The target is a DUF402 domain-containing protein from Effusibacillus: MRKVTIISTKHNEARHRVWESAWVKAENPLLLLIPAHTPVYNPDGSVWSSPYGVEAHFSPAHWFNAFVLKKEEGTEWYCNVASPAQYDAEAGIVRFVDYDLDVYVYADGTHKVLDREEFEENSRVMGYPQEVRERVEQGLQELLRAIHERRGPFKDSNQRTRL

The starting design is a minibinder of 85 residues: MELTLEDFRSSAALLGYDPDDFVRLEVLDERETPKGNTEFSAVAVRKDGTAVAATLTHLKELGAPVQALRVDAEPEDAADAPRLR

The site centers on a target strand carrying Ser46, Val47 and Trp48, with Asp44 in a loop nearby. The binder lays its strand 4 alongside, rests helix 1 against it, and extends a loop toward the target's Tyr52, Lys71 and Tyr78.

All structures and binding effects here are computed, not measured. Each round mutates the binder and is compared with the baseline, the best design so far.

## Round 1: L14R and G63E

Problem: What happens with L14R in helix 1 and G63E in the loop before strand 4?

Solution: The pair is computed to be strongly unfavorable and is dropped. Binder Leu14 packs against the target's Val47, Trp48 and Ser49, while Gly63 only grazes target Lys71. The variant cannot be placed reliably, so its contacts are unknown, though burying a charge at position 14 is a plausible cost.

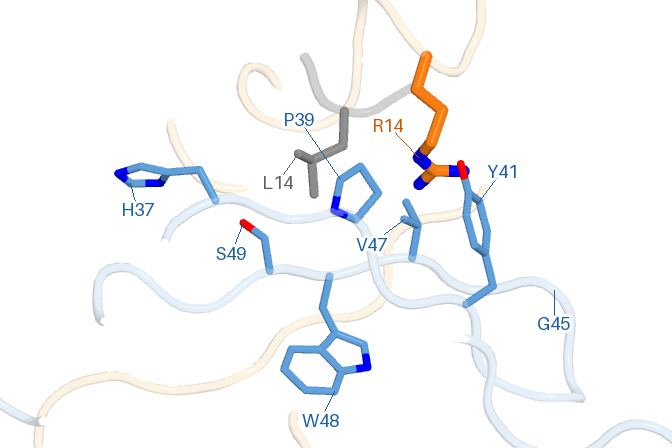
L14R, overlaid on the baseline pose near target Val47, Trp48 and Ser49, with the old side chain gray, the new one orange and target residues blue. Throughout, dashed lines are the polar contacts of just the one model drawn; a bond that most other predictions lack is treated as absent in the text.

## Round 2: E61F and A64P

Problem: How do E61F and A64P, both in that loop, fare?

Solution: They are computed to be favorable, and both enter the baseline. Binder Glu61 sits near the like-charged target Asp115. Phe61 instead packs against target Tyr78, Tyr104 and Leu114, with backbone hydrogen bonds to Lys71 and Tyr104. Binder Pro64 gives up alanine's faint touch on target Lys71. Trading repulsion for hydrophobic packing probably helps, but proline may also contribute by stiffening the loop.

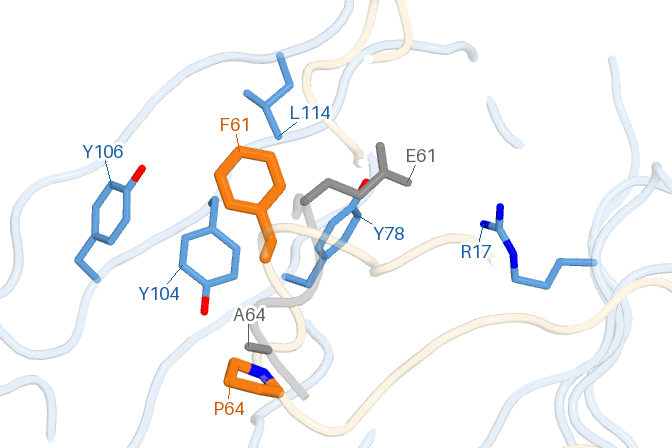
E61F and A64P, with target Tyr78, Tyr104 and Leu114.

## Round 3: Q67F and P82A

Problem: What comes of Q67F in strand 4 with P82A near the C-terminus?

Solution: The computed effect is about neutral, so the baseline stands. Binder position 67 only brushes target Val47 and Trp48 as either glutamine or phenylalanine, and neither residue at 82 makes a lasting contact.

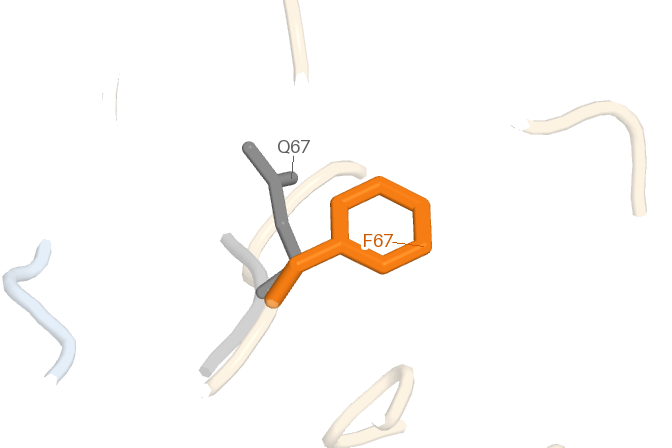
Q67F, with no target residue close enough to draw.

## Round 4: S41T and Q67F

Problem: What if Q67F comes with S41T, in strand 2?

Solution: This too is computed to be roughly neutral, and neither is kept. Binder position 41 stays out of steady contact despite threonine's extra methyl group, and Phe67 again skims target Val47 and Trp48 as glutamine does.

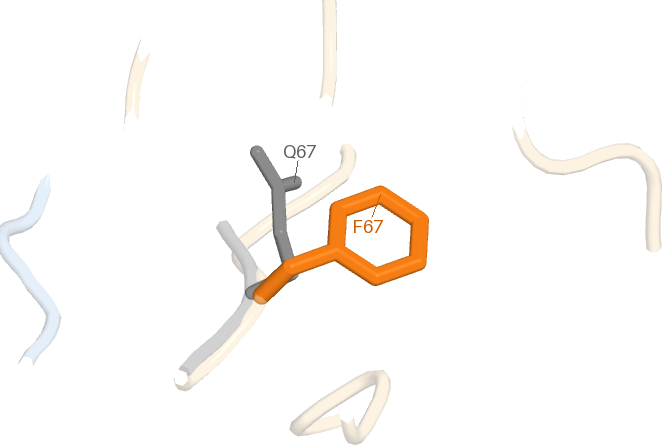
Q67F, with no target residue within drawing distance.

## Round 5: F61H and A68M

Problem: How does the binder respond to F61H in the loop and A68M in strand 4?

Solution: The combination is computed to be unfavorable and is set aside. Binder His61 keeps target Tyr104 and Leu114 and adds packing and a hydrogen bond with Tyr106, but loses Tyr78 and the backbone bond to Lys71. Binder Met68 adds target Ser46 to alanine's contact with Trp48. Histidine may be too polar for this patch, or methionine too bulky beside the strand.

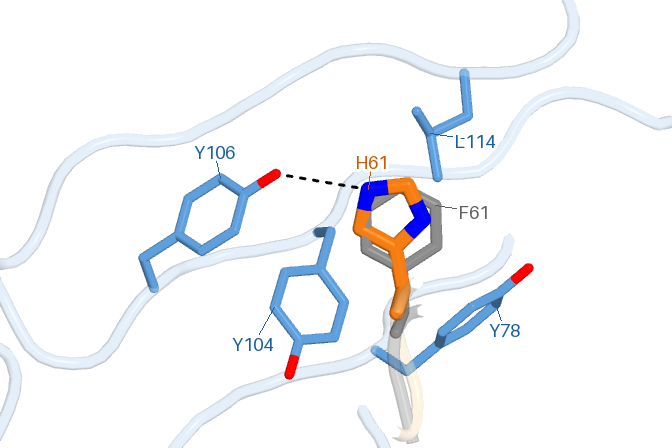
F61H among target Tyr78, Tyr104, Tyr106 and Leu114.

## Round 6: L62F and A68L

Problem: What do two larger side chains, L62F in the loop and A68L in strand 4, do?

Solution: They are computed to be unfavorable, leaving the baseline unchanged. Both binder positions already touch target Trp48. Phe62 also reaches target Leu69 and Tyr78, and Leu68 reaches target Ser46, while binder Leu14 loses target Ser49. Extra bulk around the tryptophan may shift the fit even as it adds contacts.

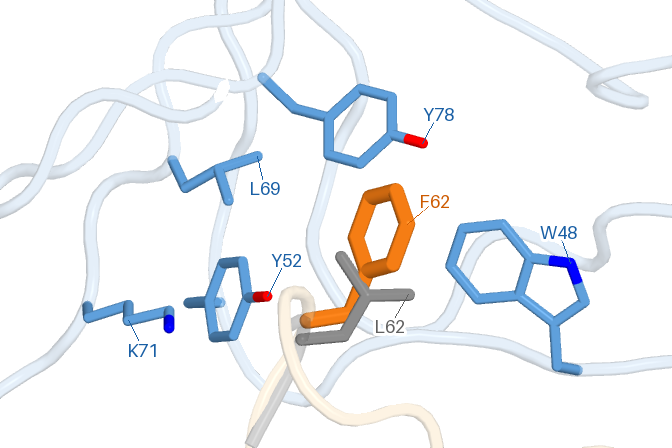
L62F beside target Trp48, Tyr52, Leu69 and Tyr78.

## Round 7: L15V and K35R

Problem: What follows from L15V in helix 1 and K35R in another loop?

Solution: The result is computed to be about neutral, and neither carries forward. Binder Val15 retains only a trace of leucine's packing on target Val47. Arg35 trades lysine's salt bridge with target Glu118 for bridges to Asp102 and Asp115, but approaches the target's positive Arg17. Gains and losses may cancel.

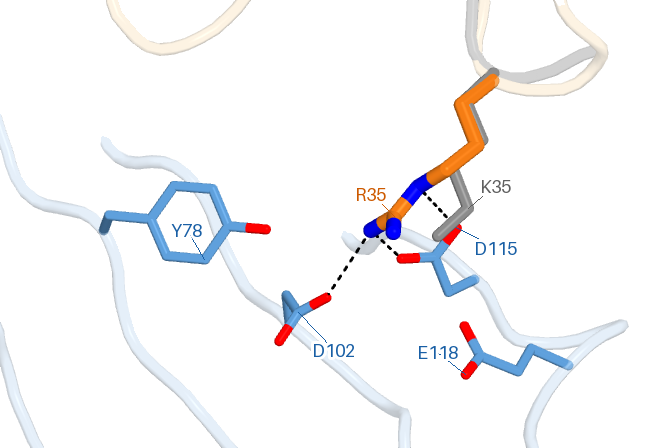
K35R with target Asp102, Asp115 and Glu118.

## Round 8: K60Q and P65I

Problem: How do the loop mutations K60Q and P65I turn out?

Solution: Computed to be strongly unfavorable, they are discarded. Binder Gln60 removes a like-charge pairing with target Lys112, and Ile65 grazes target Pro51 just as proline does. These contacts do not explain the loss.

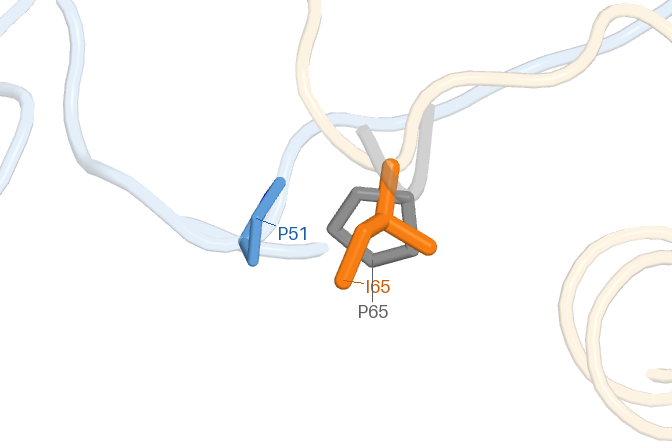
P65I next to target Pro51.

## Round 9: L62E and G63Y

Problem: What about the loop neighbors L62E and G63Y?

Solution: The pair is computed to be highly unfavorable and is not kept. Binder Leu62 packs against target Trp48 and has a backbone hydrogen bond to Tyr52. Glu62 loses both, forming a salt bridge with target Arg17 while nearing the negative Asp115. Binder Tyr63 now lies against target Trp48 and Leu69, and Phe61 loses its packing with target Tyr78 and Tyr104. The loop appears to rearrange at the expense of its hydrophobic anchors.

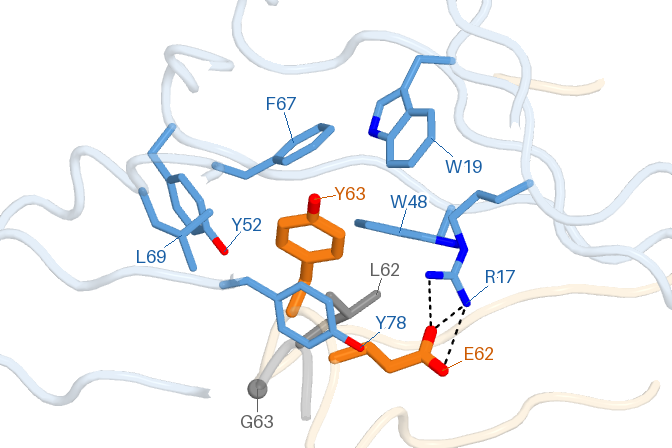
L62E and G63Y, with the old binder overlaid on the new pose, near target Arg17, Trp48, Leu69 and Tyr78.

## Round 10: Q67D and R70K

Problem: How does strand 4 respond to Q67D and R70K?

Solution: The computed effect is strongly unfavorable, so the baseline holds. Binder Lys70 keeps arginine's contact with target Ser46 but loses the salt bridge to Asp44. Binder Asp67 remains peripheral, while Phe61 loses its packing with target Tyr104 and Leu114. Arginine's reach and forked tip may matter beyond its charge, though the new aspartate could share the blame.

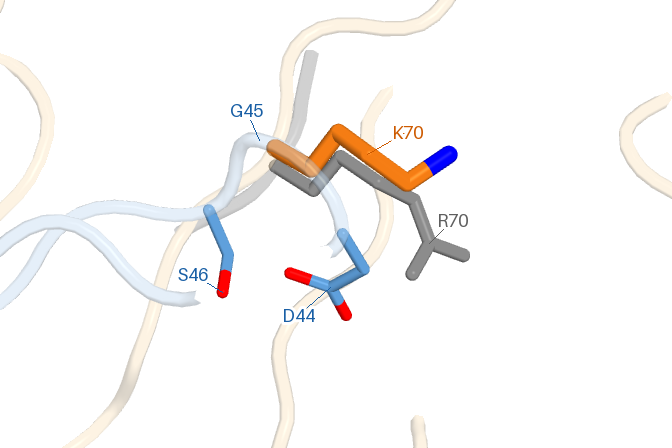
R70K with target Asp44, Gly45 and Ser46.

## Round 11: F61Y and V66M

Problem: What is the effect of F61Y and V66M in the loop?

Solution: Together they are computed to be unfavorable, and both are dropped. Binder Tyr61 keeps the ring packing and hydrogen-bonds to target Lys112, but the backbone bonds to Lys71 and Tyr104 disappear. Binder Met66 spreads from valine's target partners, Trp48 and Ser50, onto Ser49, Pro51 and Tyr52. The added contact may not repay the lost backbone bonds.

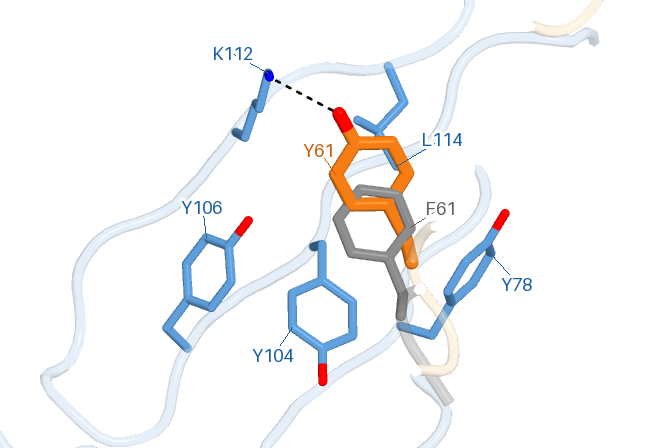
F61Y with target Tyr78, Tyr104, Lys112 and Leu114.

## Round 12: L15A and R70L

Problem: Where do L15A in helix 1 and R70L in strand 4 lead?

Solution: This variant is computed to be very unfavorable and goes no further. Binder Ala15 hardly reaches target Val47, which leucine covers. Leu70 touches target Asp44 and Ser46 but cannot form arginine's salt bridge. Since a shorter residue at 15 is tolerated in round 7, the bridge is the likelier cause, although neither mutation is tested alone.

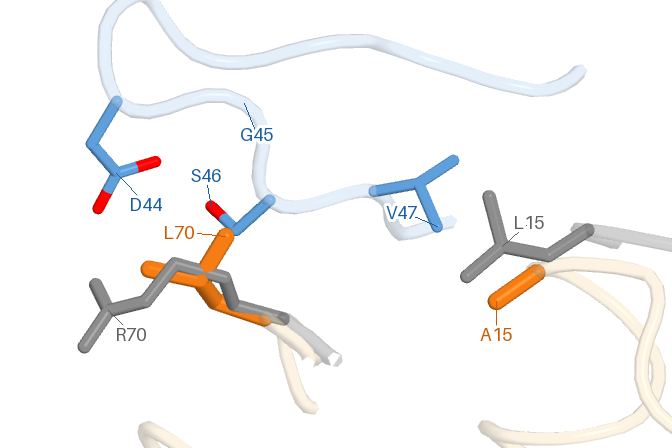
R70L and L15A along target Asp44, Gly45, Ser46 and Val47.

## Round 13: L14T and K35N

Problem: What happens with L14T in helix 1 and the loop mutation K35N?

Solution: They are computed to be unfavorable, and the baseline stays. Binder Thr14 holds target Val47 and picks up Pro39, but lets go of Trp48 and Ser49. Asn35 loses the salt bridge to target Glu118 and only brushes Asp115. Either the reduced hydrophobic cover or the missing charge could be responsible.

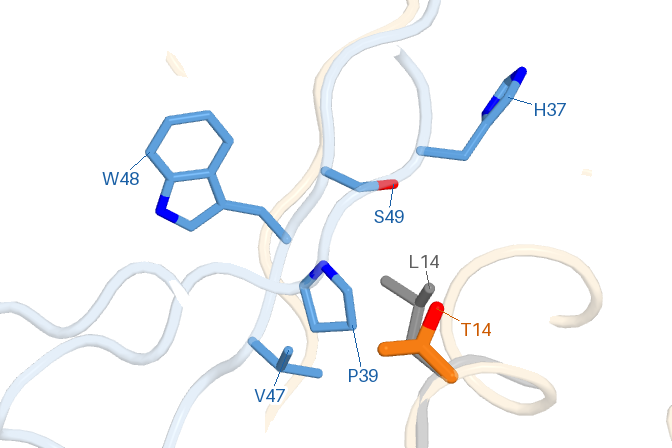
L14T near target Pro39, Val47, Trp48 and Ser49.

## Round 14: P65S and Q67F

Problem: How does Q67F fare alongside the loop mutation P65S?

Solution: The pair is computed to be strongly favorable and joins the baseline. Binder Ser65 loses proline's light touch on target Pro51, Phe67 still only skims target Val47 and Trp48, and binder Lys60 no longer sits near target Lys112. These contacts do not explain so large a gain. Rounds 3 and 4, both neutral with Q67F, point to serine or the combination, perhaps through a more relaxed loop backbone.

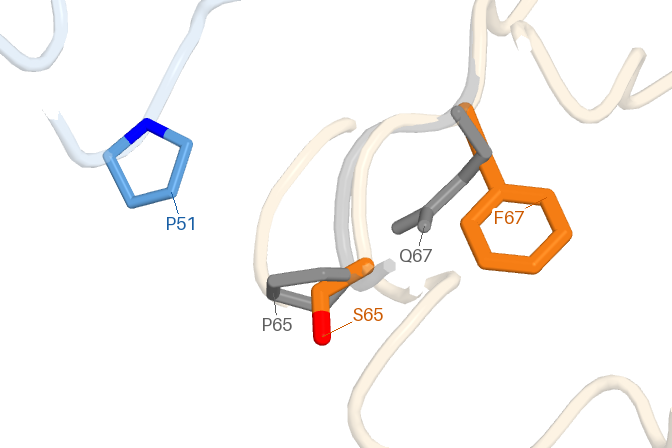
Q67F and P65S, with target Pro51.

## Round 15: L14N and V66K

Problem: What do L14N in helix 1 and V66K in the loop bring?

Solution: The outcome is computed to be strongly unfavorable, and neither is retained. Binder Leu14 and Val66 both rest on target Trp48 in the baseline. The variant has no dependable pose, but polar replacements plausibly strip that ring of its hydrophobic partners.

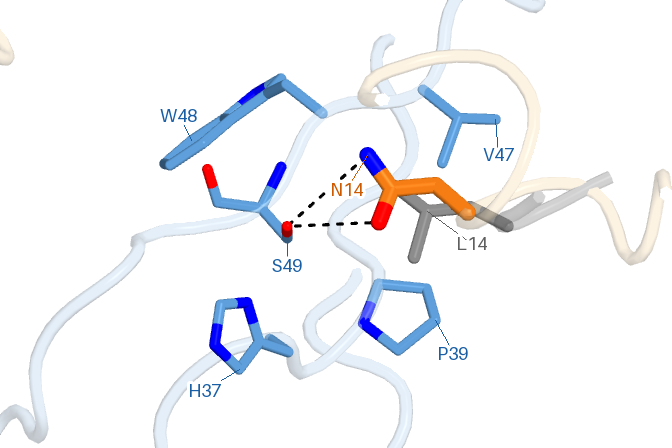
L14N beside target Val47, Trp48 and Ser49.

## Round 16: F61H and G63N

Problem: How does the loop respond to F61H with G63N?

Solution: These mutations are computed to be highly unfavorable and are discarded. Binder His61 loses phenylalanine's backbone bonds to target Lys71 and Tyr104, and its packing shrinks to a slight touch on Leu114. Binder Asn63 hydrogen-bonds to target Tyr52, while Leu62 loses its own bond there. As in round 5, histidine may suit the patch poorly, and replacing the flexible glycine may distort the loop.

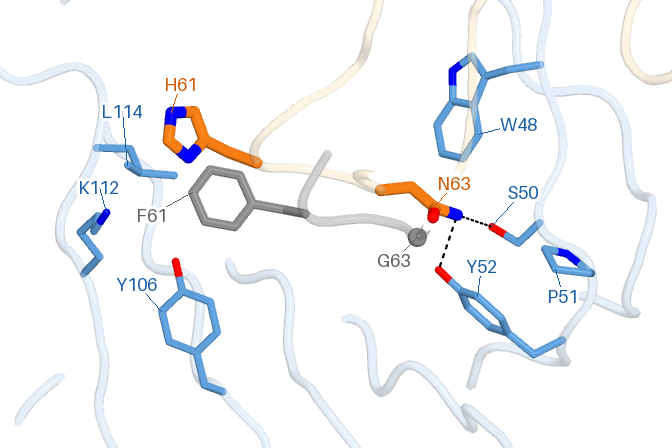
F61H and G63N with target Trp48, Tyr52, Tyr106 and Leu114.

## Round 17: F67N and L69E

Problem: What results from F67N and L69E in strand 4?

Solution: The change is computed to be strongly unfavorable and is not adopted. Binder Leu69 pairs backbone to backbone with target Val47, whereas Glu69 loses that bond and sits near the negative target Asp44. Binder Asn67 gains hydrogen bonds to target Asn42 and Ser46 and packs against Trp48, but binder Val66 and Ala68 leave that ring. The strand pairing seems to slip, possibly through charge repulsion.

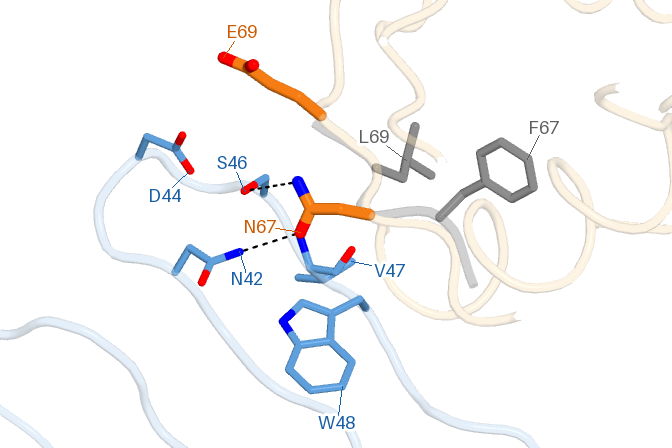
F67N and L69E along target Asn42, Asp44, Ser46, Val47 and Trp48.

## What the target wants

The best design carries E61F, A64P, P65S and Q67F, and is computed to be far more favorable than the start, with a confidently predicted interface: MELTLEDFRSSAALLGYDPDDFVRLEVLDERETPKGNTEFSAVAVRKDGTAVAATLTHLKFLGPSVFALRVDAEPEDAADAPRLR

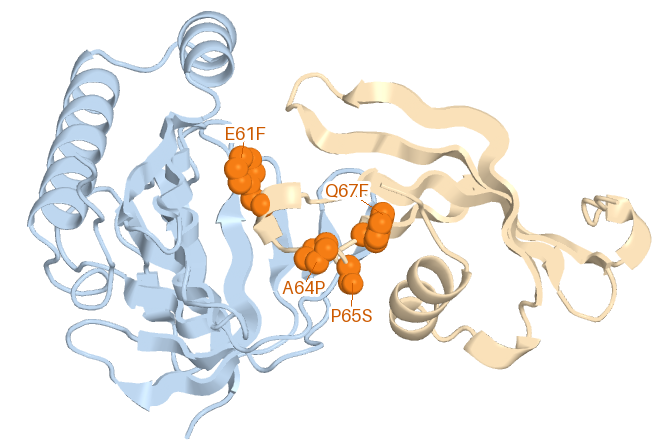
The final complex, with the target pale blue, the binder pale orange and the side chains that differ from the start as orange spheres.

The predictions favor hydrophobic cover for target Val47 and Trp48, supplied by binder Leu14, Leu15, Leu59, Leu62, Val66 and a small Ala68. Beside this cluster, the backbone of binder Leu69 pairs with target Val47, and binder Arg70 bridges to target Asp44. Phenylalanine is the preferred residue tried at binder position 61, against target Tyr104 and Leu114, and a positive side chain at 35 suits the acidic patch around target Glu118. Binder Ser65 with Phe67 is also favored, despite little direct contact.

Because mutations come in pairs, advice on single positions is an inference. The predictions argue against polar or charged residues in the hydrophobic cluster, extra bulk at binder positions 62, 66 and 68, acids in strand 4, and replacing binder Gly63 or Arg70. They favor preserving the existing packing and backbone hydrogen bonds over simply adding contacts.